Engineer: An exposed strand beside a helix asks a binder to satisfy backbone hydrogen bonds while fitting both nonpolar and charged side chains. Our site is on an endonuclease/exonuclease/phosphatase domain-containing protein from Actinomycetes.

The target is: MKPALLKVGTWNIGGGILGRSHQQGVNPSLDHYASVLDKHRPDVLCLQEAHDYHDRRMNQTEWLAKHLGYPYFASFPTSKSHMMENASLALGIVSQFPIRDAVYKQFPNPRLQVVGPNGDDWTLHDKGYVVGRLDLDTGTLGLINGHCFPLQHFDISPTEPMFVQMWDMLTADLLTAGWAGPALAAVDLNYARIEDLLAEVLRPARYLNAFDSTPTTPQGVQKDYILYKHSIRLLTTTVAAAGSDHSYCQASFQL

The starting nanobody is: QVQLVESGGGMVQPGGSLRLSCAASGFTFSNFSMSWVRRAPGKGPEWVSTIYSSLGSTSYADSVKGRFTISRDNAKNTLYLQMNSLKPEDTALYYCTAEGWVGRGSVYELEEYWGQGTQVTVSS

In silico complex, binder last:
Amino acid sequence: MKPALLKVGTWNIGGGILGRSHQQGVNPSLDHYASVLDKHRPDVLCLQEAHDYHDRRMNQTEWLAKHLGYPYFASFPTSKSHMMENASLALGIVSQFPIRDAVYKQFPNPRLQVVGPNGDDWTLHDKGYVVGRLDLDTGTLGLINGHCFPLQHFDISPTEPMFVQMWDMLTADLLTAGWAGPALAAVDLNYARIEDLLAEVLRPARYLNAFDSTPTTPQGVQKDYILYKHSIRLLTTTVAAAGSDHSYCQASFQL
Amino acid sequence: QVQLVESGGGMVQPGGSLRLSCAASGFTFSNFSMSWVRRAPGKGPEWVSTIYSSLGSTSYADSVKGRFTISRDNAKNTLYLQMNSLKPEDTALYYCTAEGWVGRGSVYELEEYWGQGTQVTVSS
Repeated sequence: MKPALLKVGTWNIGGGILGRSHQQGVNPSLDHYASVLDKHRPDVLCLQEAHDYHDRRMNQTEWLAKHLGYPYFASFPTSKSHMMENASLALGIVSQFPIRDAVYKQFPNPRLQVVGPNGDDWTLHDKGYVVGRLDLDTGTLGLINGHCFPLQHFDISPTEPMFVQMWDMLTADLLTAGWAGPALAAVDLNYARIEDLLAEVLRPARYLNAFDSTPTTPQGVQKDYILYKHSIRLLTTTVAAAGSDHSYCQASFQL
Repeated sequence: QVQLVESGGGMVQPGGSLRLSCAASGFTFSNFSMSWVRRAPGKGPEWVSTIYSSLGSTSYADSVKGRFTISRDNAKNTLYLQMNSLKPEDTALYYCTAEGWVGRGSVYELEEYWGQGTQVTVSS
């Protein structure tokens, strides 16, 4: 018949902001993000740091779904935005396929505080992940969209014992996601060398990393991943520098 | 059950006017963008006009700009199309359509609804 092909994207869009954090106006930068997405046309897109603006009833995940012609989206607030008043940061999913049983799970937050480089107080904001399923034409796909703490800004390693429960939560859902079929995780883990963090799934190659060690930020650090169950065939990958803090990352699979 | 029921069609001479109505039920009318689409004899569907749910902005096909006016009354769940300076080429079956996001929790699906249409005939 025909192969089941799936293009999956992951992108931390930083509230759609391409410059200083005080950028104003409804979606001043979303046209740029939409043009990149229109070029690559993922079937499923996982977003981190999408804004939900409460004062003007505007949700960036919804906007992208409508503008690009996708019939399904989901949005899960994670914290207040550190970039804009009256906005929440959210995990977003934009999809050609129905989204089922999607649940947000918050990581335990130790509420770390440091003084930033400009003398301002930085506090560790809430992070977490969404676990759910997509109803593909050919069957069900397990899906995780996640965003982990930016611990490098707090001078703390994600390997510290205080983060064991966070990694155990994600590991448990990776092991059970798509438990009889294919599964993917599209994530901003904020950390390179993730084999030690997700050792139970990565070292025995139950999940594979689509992008190997490819940098996903302008600073040459890998923070963004698509992890896929070993039974899925990886076909192609794209890591596109798009003038934003995180590259757009996409992988295509044969299920 | 979702319903869109158009009315106000009929026969009119060139240069005349008609006002179409679309009564909506079975969904939250104010959350949906509403459109008129027409189908002339032997032709495919042609988009006429849209009035959006968010700010109530409107848009029109070039062929009807300046002659047609779309409006809505959210309190009455009714969409309108005022058609002035009618031409023979406006002869068509006119459909009311609705498009909007329907959510279950944090997950949304785009829904599209159509009426049965009302006939407009412009002939000399």

Analyst: Every structure and binding effect here is computed, not measured. Numbering is sequential along each chain, with no antibody scheme. The binder's CDR3 loop runs along target residues P71 to F76 and reaches the helix carrying E62, A65 and K66. Each trial mutates the parent, the best design so far.

Engineer: What does W101->D/Y108->M do in CDR3?

Analyst: It is predicted to destabilize the complex. In the parent, W101 rests against target E62, A65, K66, P71 and F73, while Y108 meets F73 through packing and a backbone hydrogen bond. The variant cannot be placed reliably. Losing aromatic surface may matter, but neither mutation is isolated.

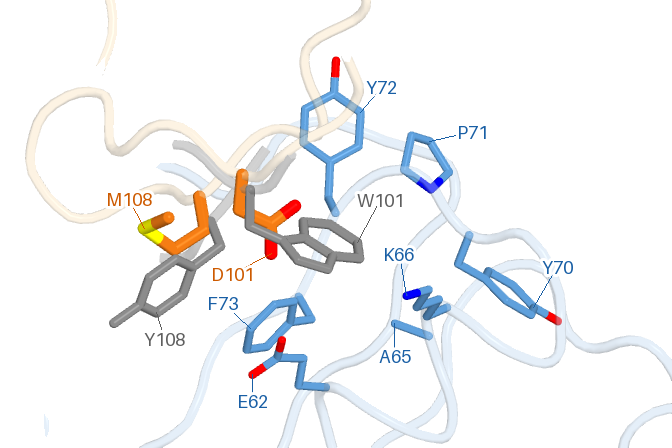
W101->D/Y108->M is overlaid on the parent's pose, with old side chains gray, new ones orange and target residues, including K66 and F73, blue. Each close-up shows one of several predicted models, with close polar atoms joined by dashes; the text follows the consensus of the predictions, so the two can differ.

Engineer: And E109->Y, in the same loop?

Analyst: Predicted binding is weaker. E109 lies against target Y72, and with tyrosine no dependable arrangement emerges. An aromatic neighbour evidently does not guarantee useful stacking.

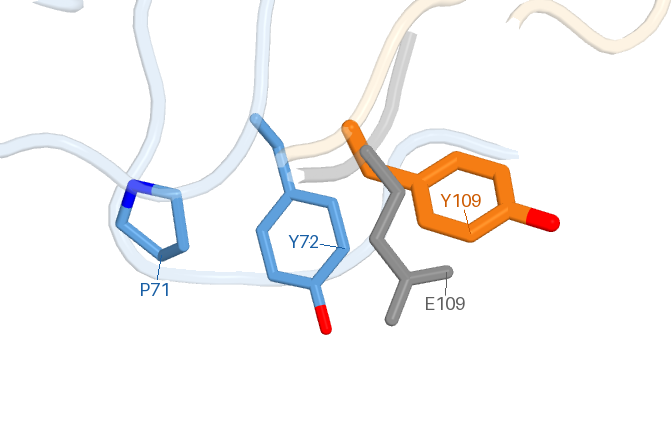
E109->Y is shown beside target P71 and Y72.

Engineer: What about S33->N in CDR1?

Analyst: This mutation is expected to destabilize the complex. Serine has no persistent target contact, and the variant's placement is uncertain, so the contacts offer no explanation.

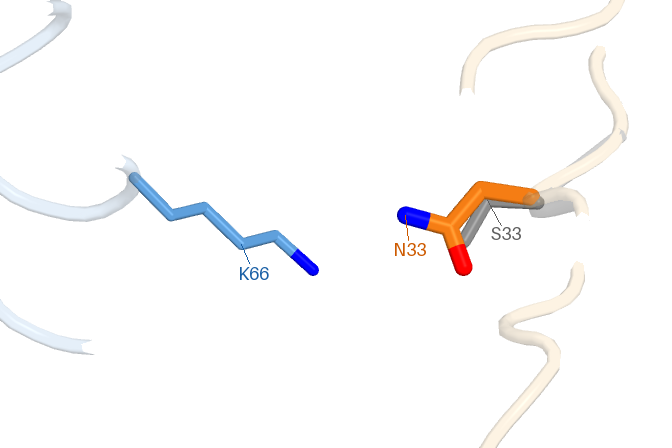
S33->N is overlaid on the parent's pose near target K66.

Engineer: How does S106->G in CDR3 fare?

Analyst: Predicted binding is stronger, and this becomes the parent. Glycine keeps the backbone pairing with target S75 but gives up serine's additional hydrogen bond there and its packing against target F76. Binder V107 also loses contact with target A74. These losses do not explain the gain.

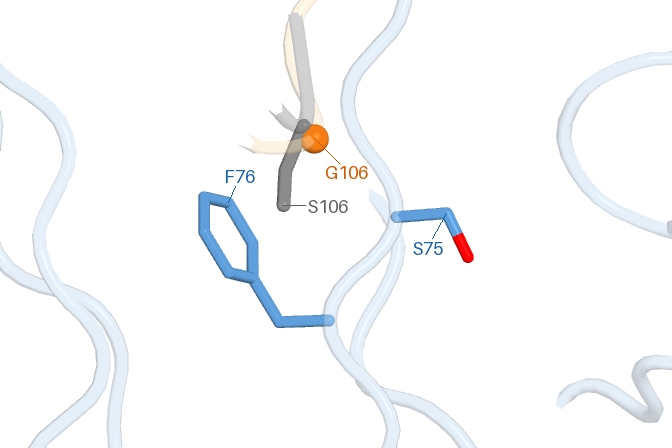
S106->G is shown with target S75 and F76.

Engineer: What does E109->Y do on this parent?

Analyst: It is predicted to destabilize the complex greatly. Replacing the glutamate beside target Y72 again leaves the binding mode unresolved. Both backgrounds suggest that glutamate's charge or flexible shape suits this spot better than a ring.

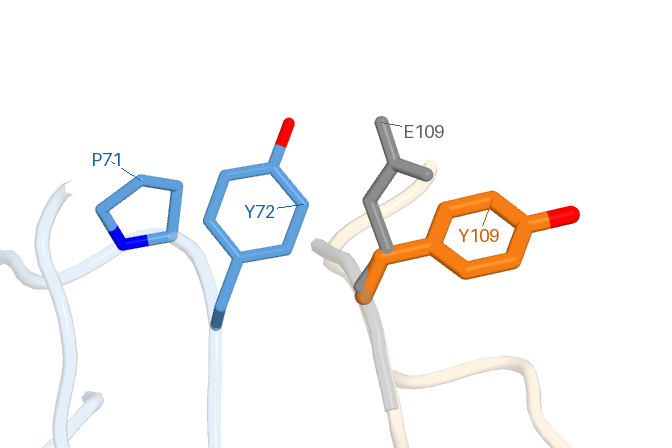
E109->Y appears next to target P71 and Y72.

Engineer: And F32->Y/E99->S, in CDR1 and CDR3?

Analyst: Predicted binding is much weaker. Neither original residue touches the target consistently, and the variant has no trustworthy placement. They might support the binder's loop shapes, but their effects cannot be separated.

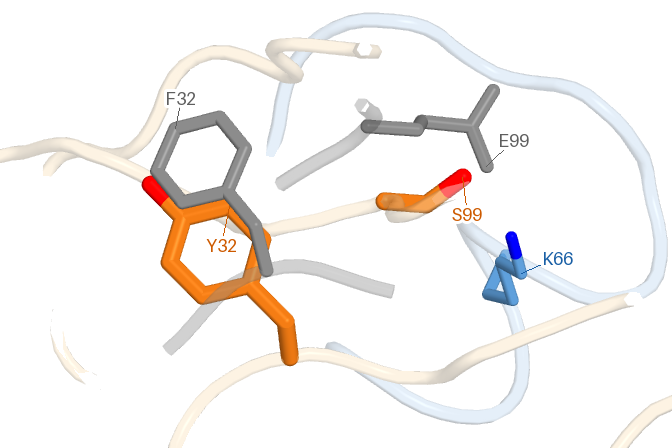
F32->Y/E99->S is shown with target K66.

Engineer: What happens with G106->V/Y108->T?

Analyst: The pair is predicted to destabilize the complex severely. G106 and Y108 pair with the backbones of target S75 and F73, respectively, whereas the variant's contacts are uncertain. Removing the ring from beside F73 is a plausible cost, though valine could contribute.

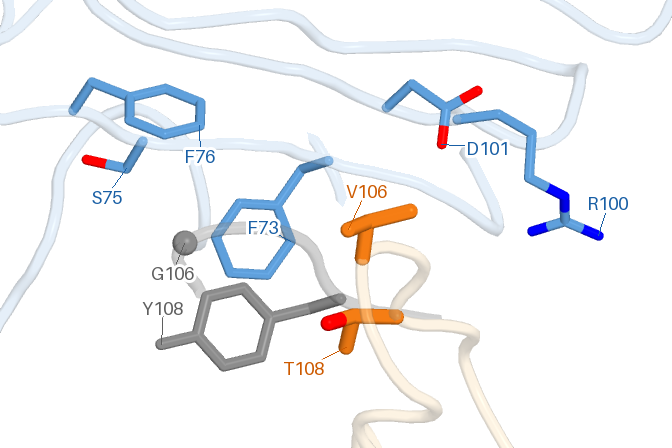
G106->V/Y108->T is overlaid on the parent's pose near target F73, S75 and F76.

Engineer: How about G105->A in CDR3?

Analyst: Predicted binding is essentially unchanged, so the parent stays. Glycine and alanine both only graze target F76, and the added methyl seems to find little to grip.

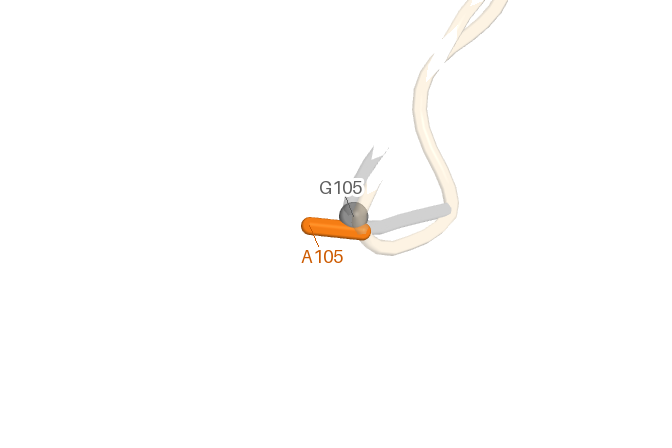
G105->A is shown with no target residue close enough to draw.

Engineer: And G105->I?

Analyst: Here predicted binding is weaker. Isoleucine still only brushes target F76, so the contacts leave this unexplained. Its branched bulk may strain the loop where a methyl does not.

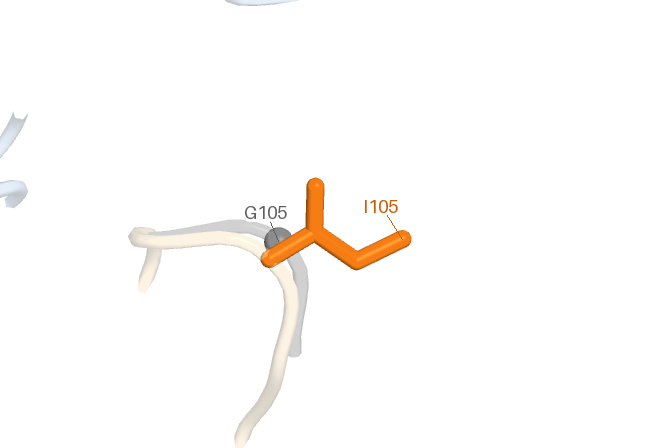
G105->I appears with no target residue within drawing range.

Engineer: What does L110->Q do, further along CDR3?

Analyst: Predicted binding becomes far weaker. Leucine nestles against target P71 and hydrogen-bonds to it through the backbone, while the glutamine variant finds no convincing fit. A polar amide is probably a poor partner for proline's nonpolar ring.

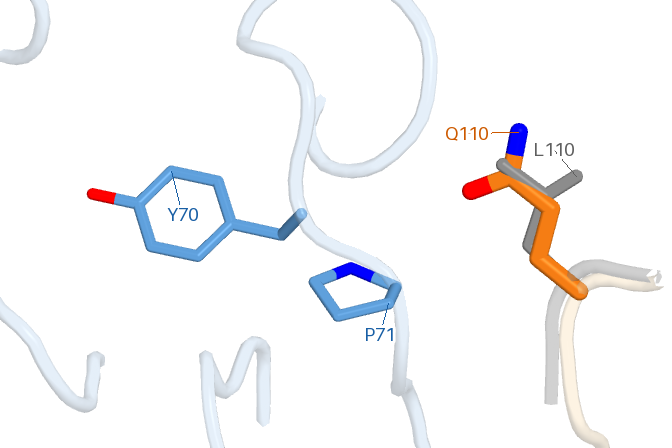
L110->Q is overlaid on the parent's pose beside target Y70 and P71.

Engineer: And L110->P?

Analyst: That is also predicted to destabilize the complex greatly, with no reliable geometry to inspect. Proline lacks a backbone NH and restricts the chain, so it may disrupt both the hydrogen bond and the packing that leucine makes with target P71.

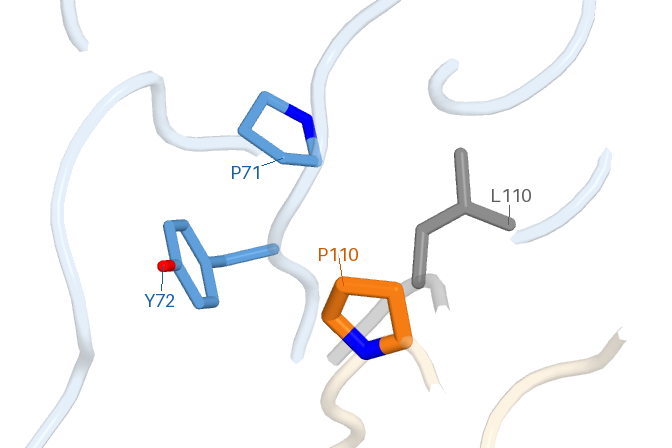
L110->P is shown with target P71 and Y72.

Engineer: What about S33->D/W101->Y?

Analyst: Predicted binding is much stronger, and both mutations join the parent. Where S33 only skims target K66, D33 forms a salt bridge with it. Y101 retains tryptophan's packing against target E62, A65, K66 and F73, drops that against P71 and Y72, and gains hydrogen bonds to the target backbone at A65, K66 and Y70.

Aspartate complements lysine's positive charge, which the earlier neutral asparagine cannot do. Tyrosine seems to suit a spot offering both nonpolar surface and backbone polar groups. Either mutation could account for most of the gain.

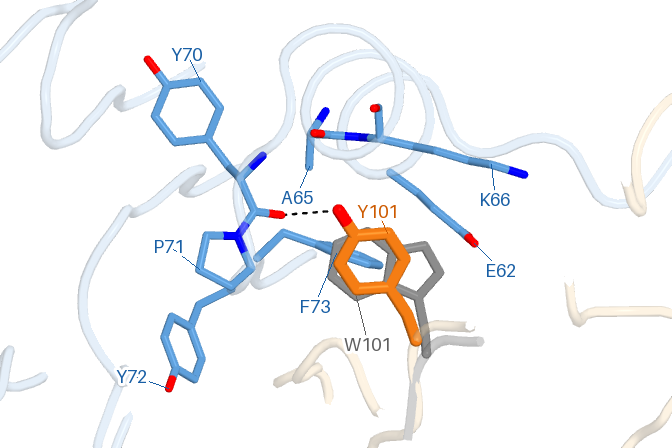
W101->Y is shown among target residues including A65, K66, Y70 and F73.

Engineer: How does V107->A in CDR3 compare?

Analyst: It is predicted to destabilize the complex. Alanine still touches target I99, but binder G106 loses its backbone hydrogen bond to target S75. Valine's fuller side chain may help seat this stretch against the strand.

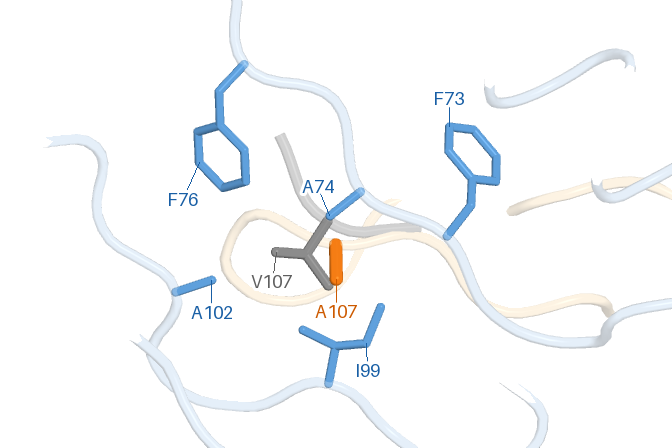
V107->A is shown near target A74, F76 and I99.

Engineer: And Y101->V?

Analyst: Predicted binding is far weaker, and the variant's position is unclear. Valine has neither the ring that spans the target helix and F73 nor a hydroxyl to reach the target backbone. Hydrophobicity alone appears insufficient here.

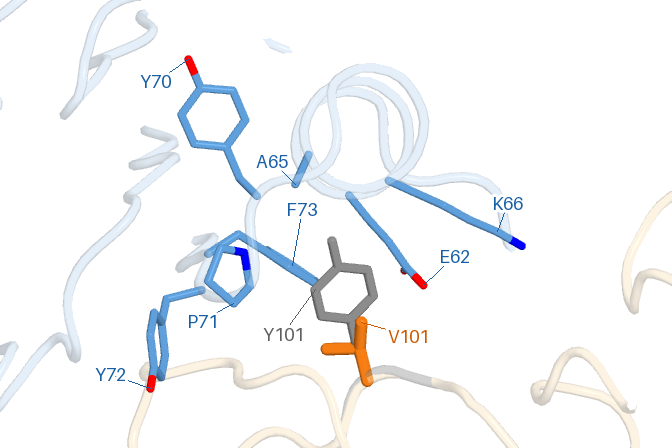
Y101->V is overlaid on the parent's pose near target A65, K66, Y70 and F73.

Engineer: What comes of Y108->V/L110->Y?

Analyst: Together they are expected to destabilize the complex greatly. The parent's ring meets target F73 and its leucine meets target P71. Reversing that aromatic and aliphatic order gives no well-defined complex, suggesting that shape matters at one or both positions.

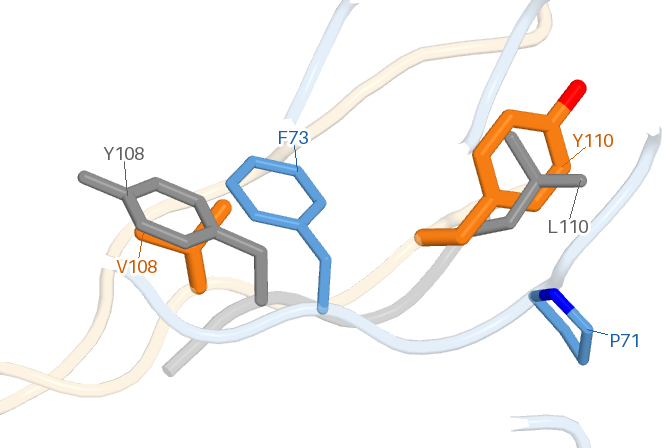
Y108->V/L110->Y is overlaid on the parent's pose beside target P71 and F73.

Engineer: What about V107->F/E109->W?

Analyst: Predicted binding is much weaker. V107 contacts target I99 and E109 contacts target Y72, but the replacements cannot be located with confidence. Large rings may crowd these spots, consistent with E109->Y, although neither mutation can be blamed alone.

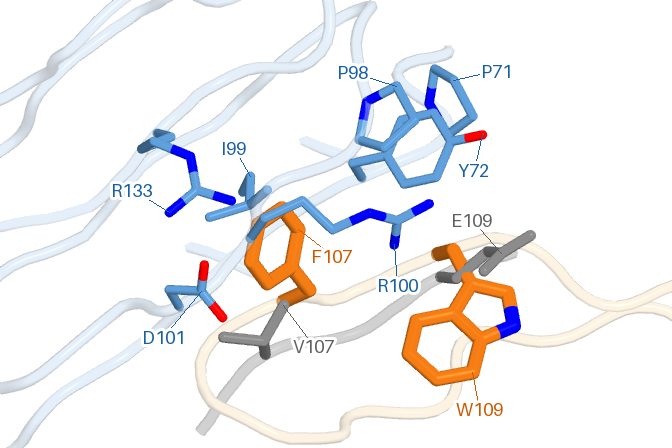
V107->F/E109->W is overlaid on the parent's pose near target Y72, I99 and R133.

Engineer: And G106->Y?

Analyst: Predicted binding is about the same, so glycine stays. Tyrosine preserves the backbone bond to target S75, adds packing against target S75, F76 and P77, and restores binder V107's contact with target A74. There is apparently room for a ring, but extra contacts need not bring a net benefit.

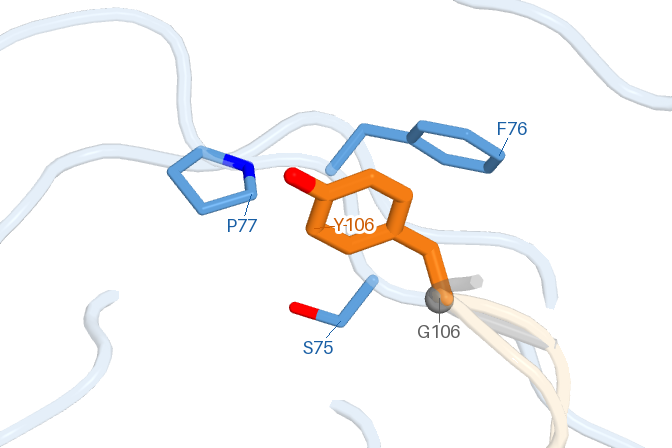
G106->Y is shown with target S75, F76 and P77.

Engineer: Which design ranks highest overall?

Analyst: The one carrying S33->D/W101->Y/S106->G. Its predicted binding is much stronger than the starting design's, with moderate confidence in the modelled interface.

Its sequence is: QVQLVESGGGMVQPGGSLRLSCAASGFTFSNFDMSWVRRAPGKGPEWVSTIYSSLGSTSYADSVKGRFTISRDNAKNTLYLQMNSLKPEDTALYYCTAEGYVGRGGVYELEEYWGQGTQVTVSS

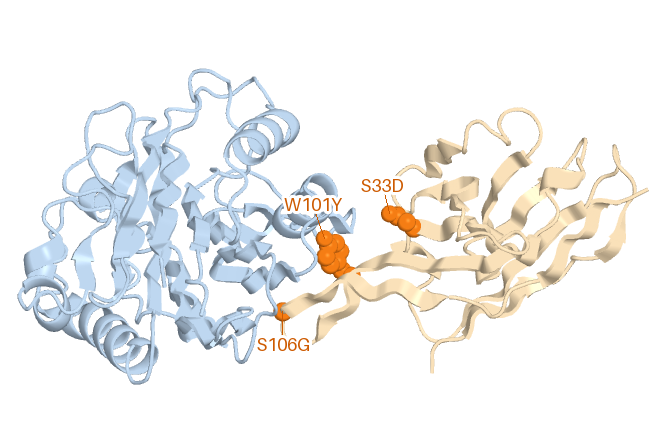
The whole final complex shows the target in pale blue and the binder in pale orange, with side chains that differ from the start as orange spheres.

Engineer: What does this target want from a binder?

Analyst: The predictions favor a CDR3 whose backbone pairs with the target's, through G106 to S75, Y108 to F73 and L110 to P71. Along that stretch they favor valine at 107 against target I99, glutamate at 109 against target Y72, and leucine at 110. A ring at 108 also looks useful, though it is changed only in paired mutations.

At the helix, they favor tyrosine at 101, for packing and hydrogen bonds, together with aspartate at 33 facing target K66, to which binder S53 also hydrogen-bonds. Binder position 106 accepts glycine or tyrosine, and 105 accepts glycine or alanine.

They argue against isoleucine at 105, asparagine at 33, shrinking 101 to valine or 107 to alanine, aromatics at 109, and glutamine or proline at 110. They also counsel care with binder F32 and E99, which may matter without steadily touching the target.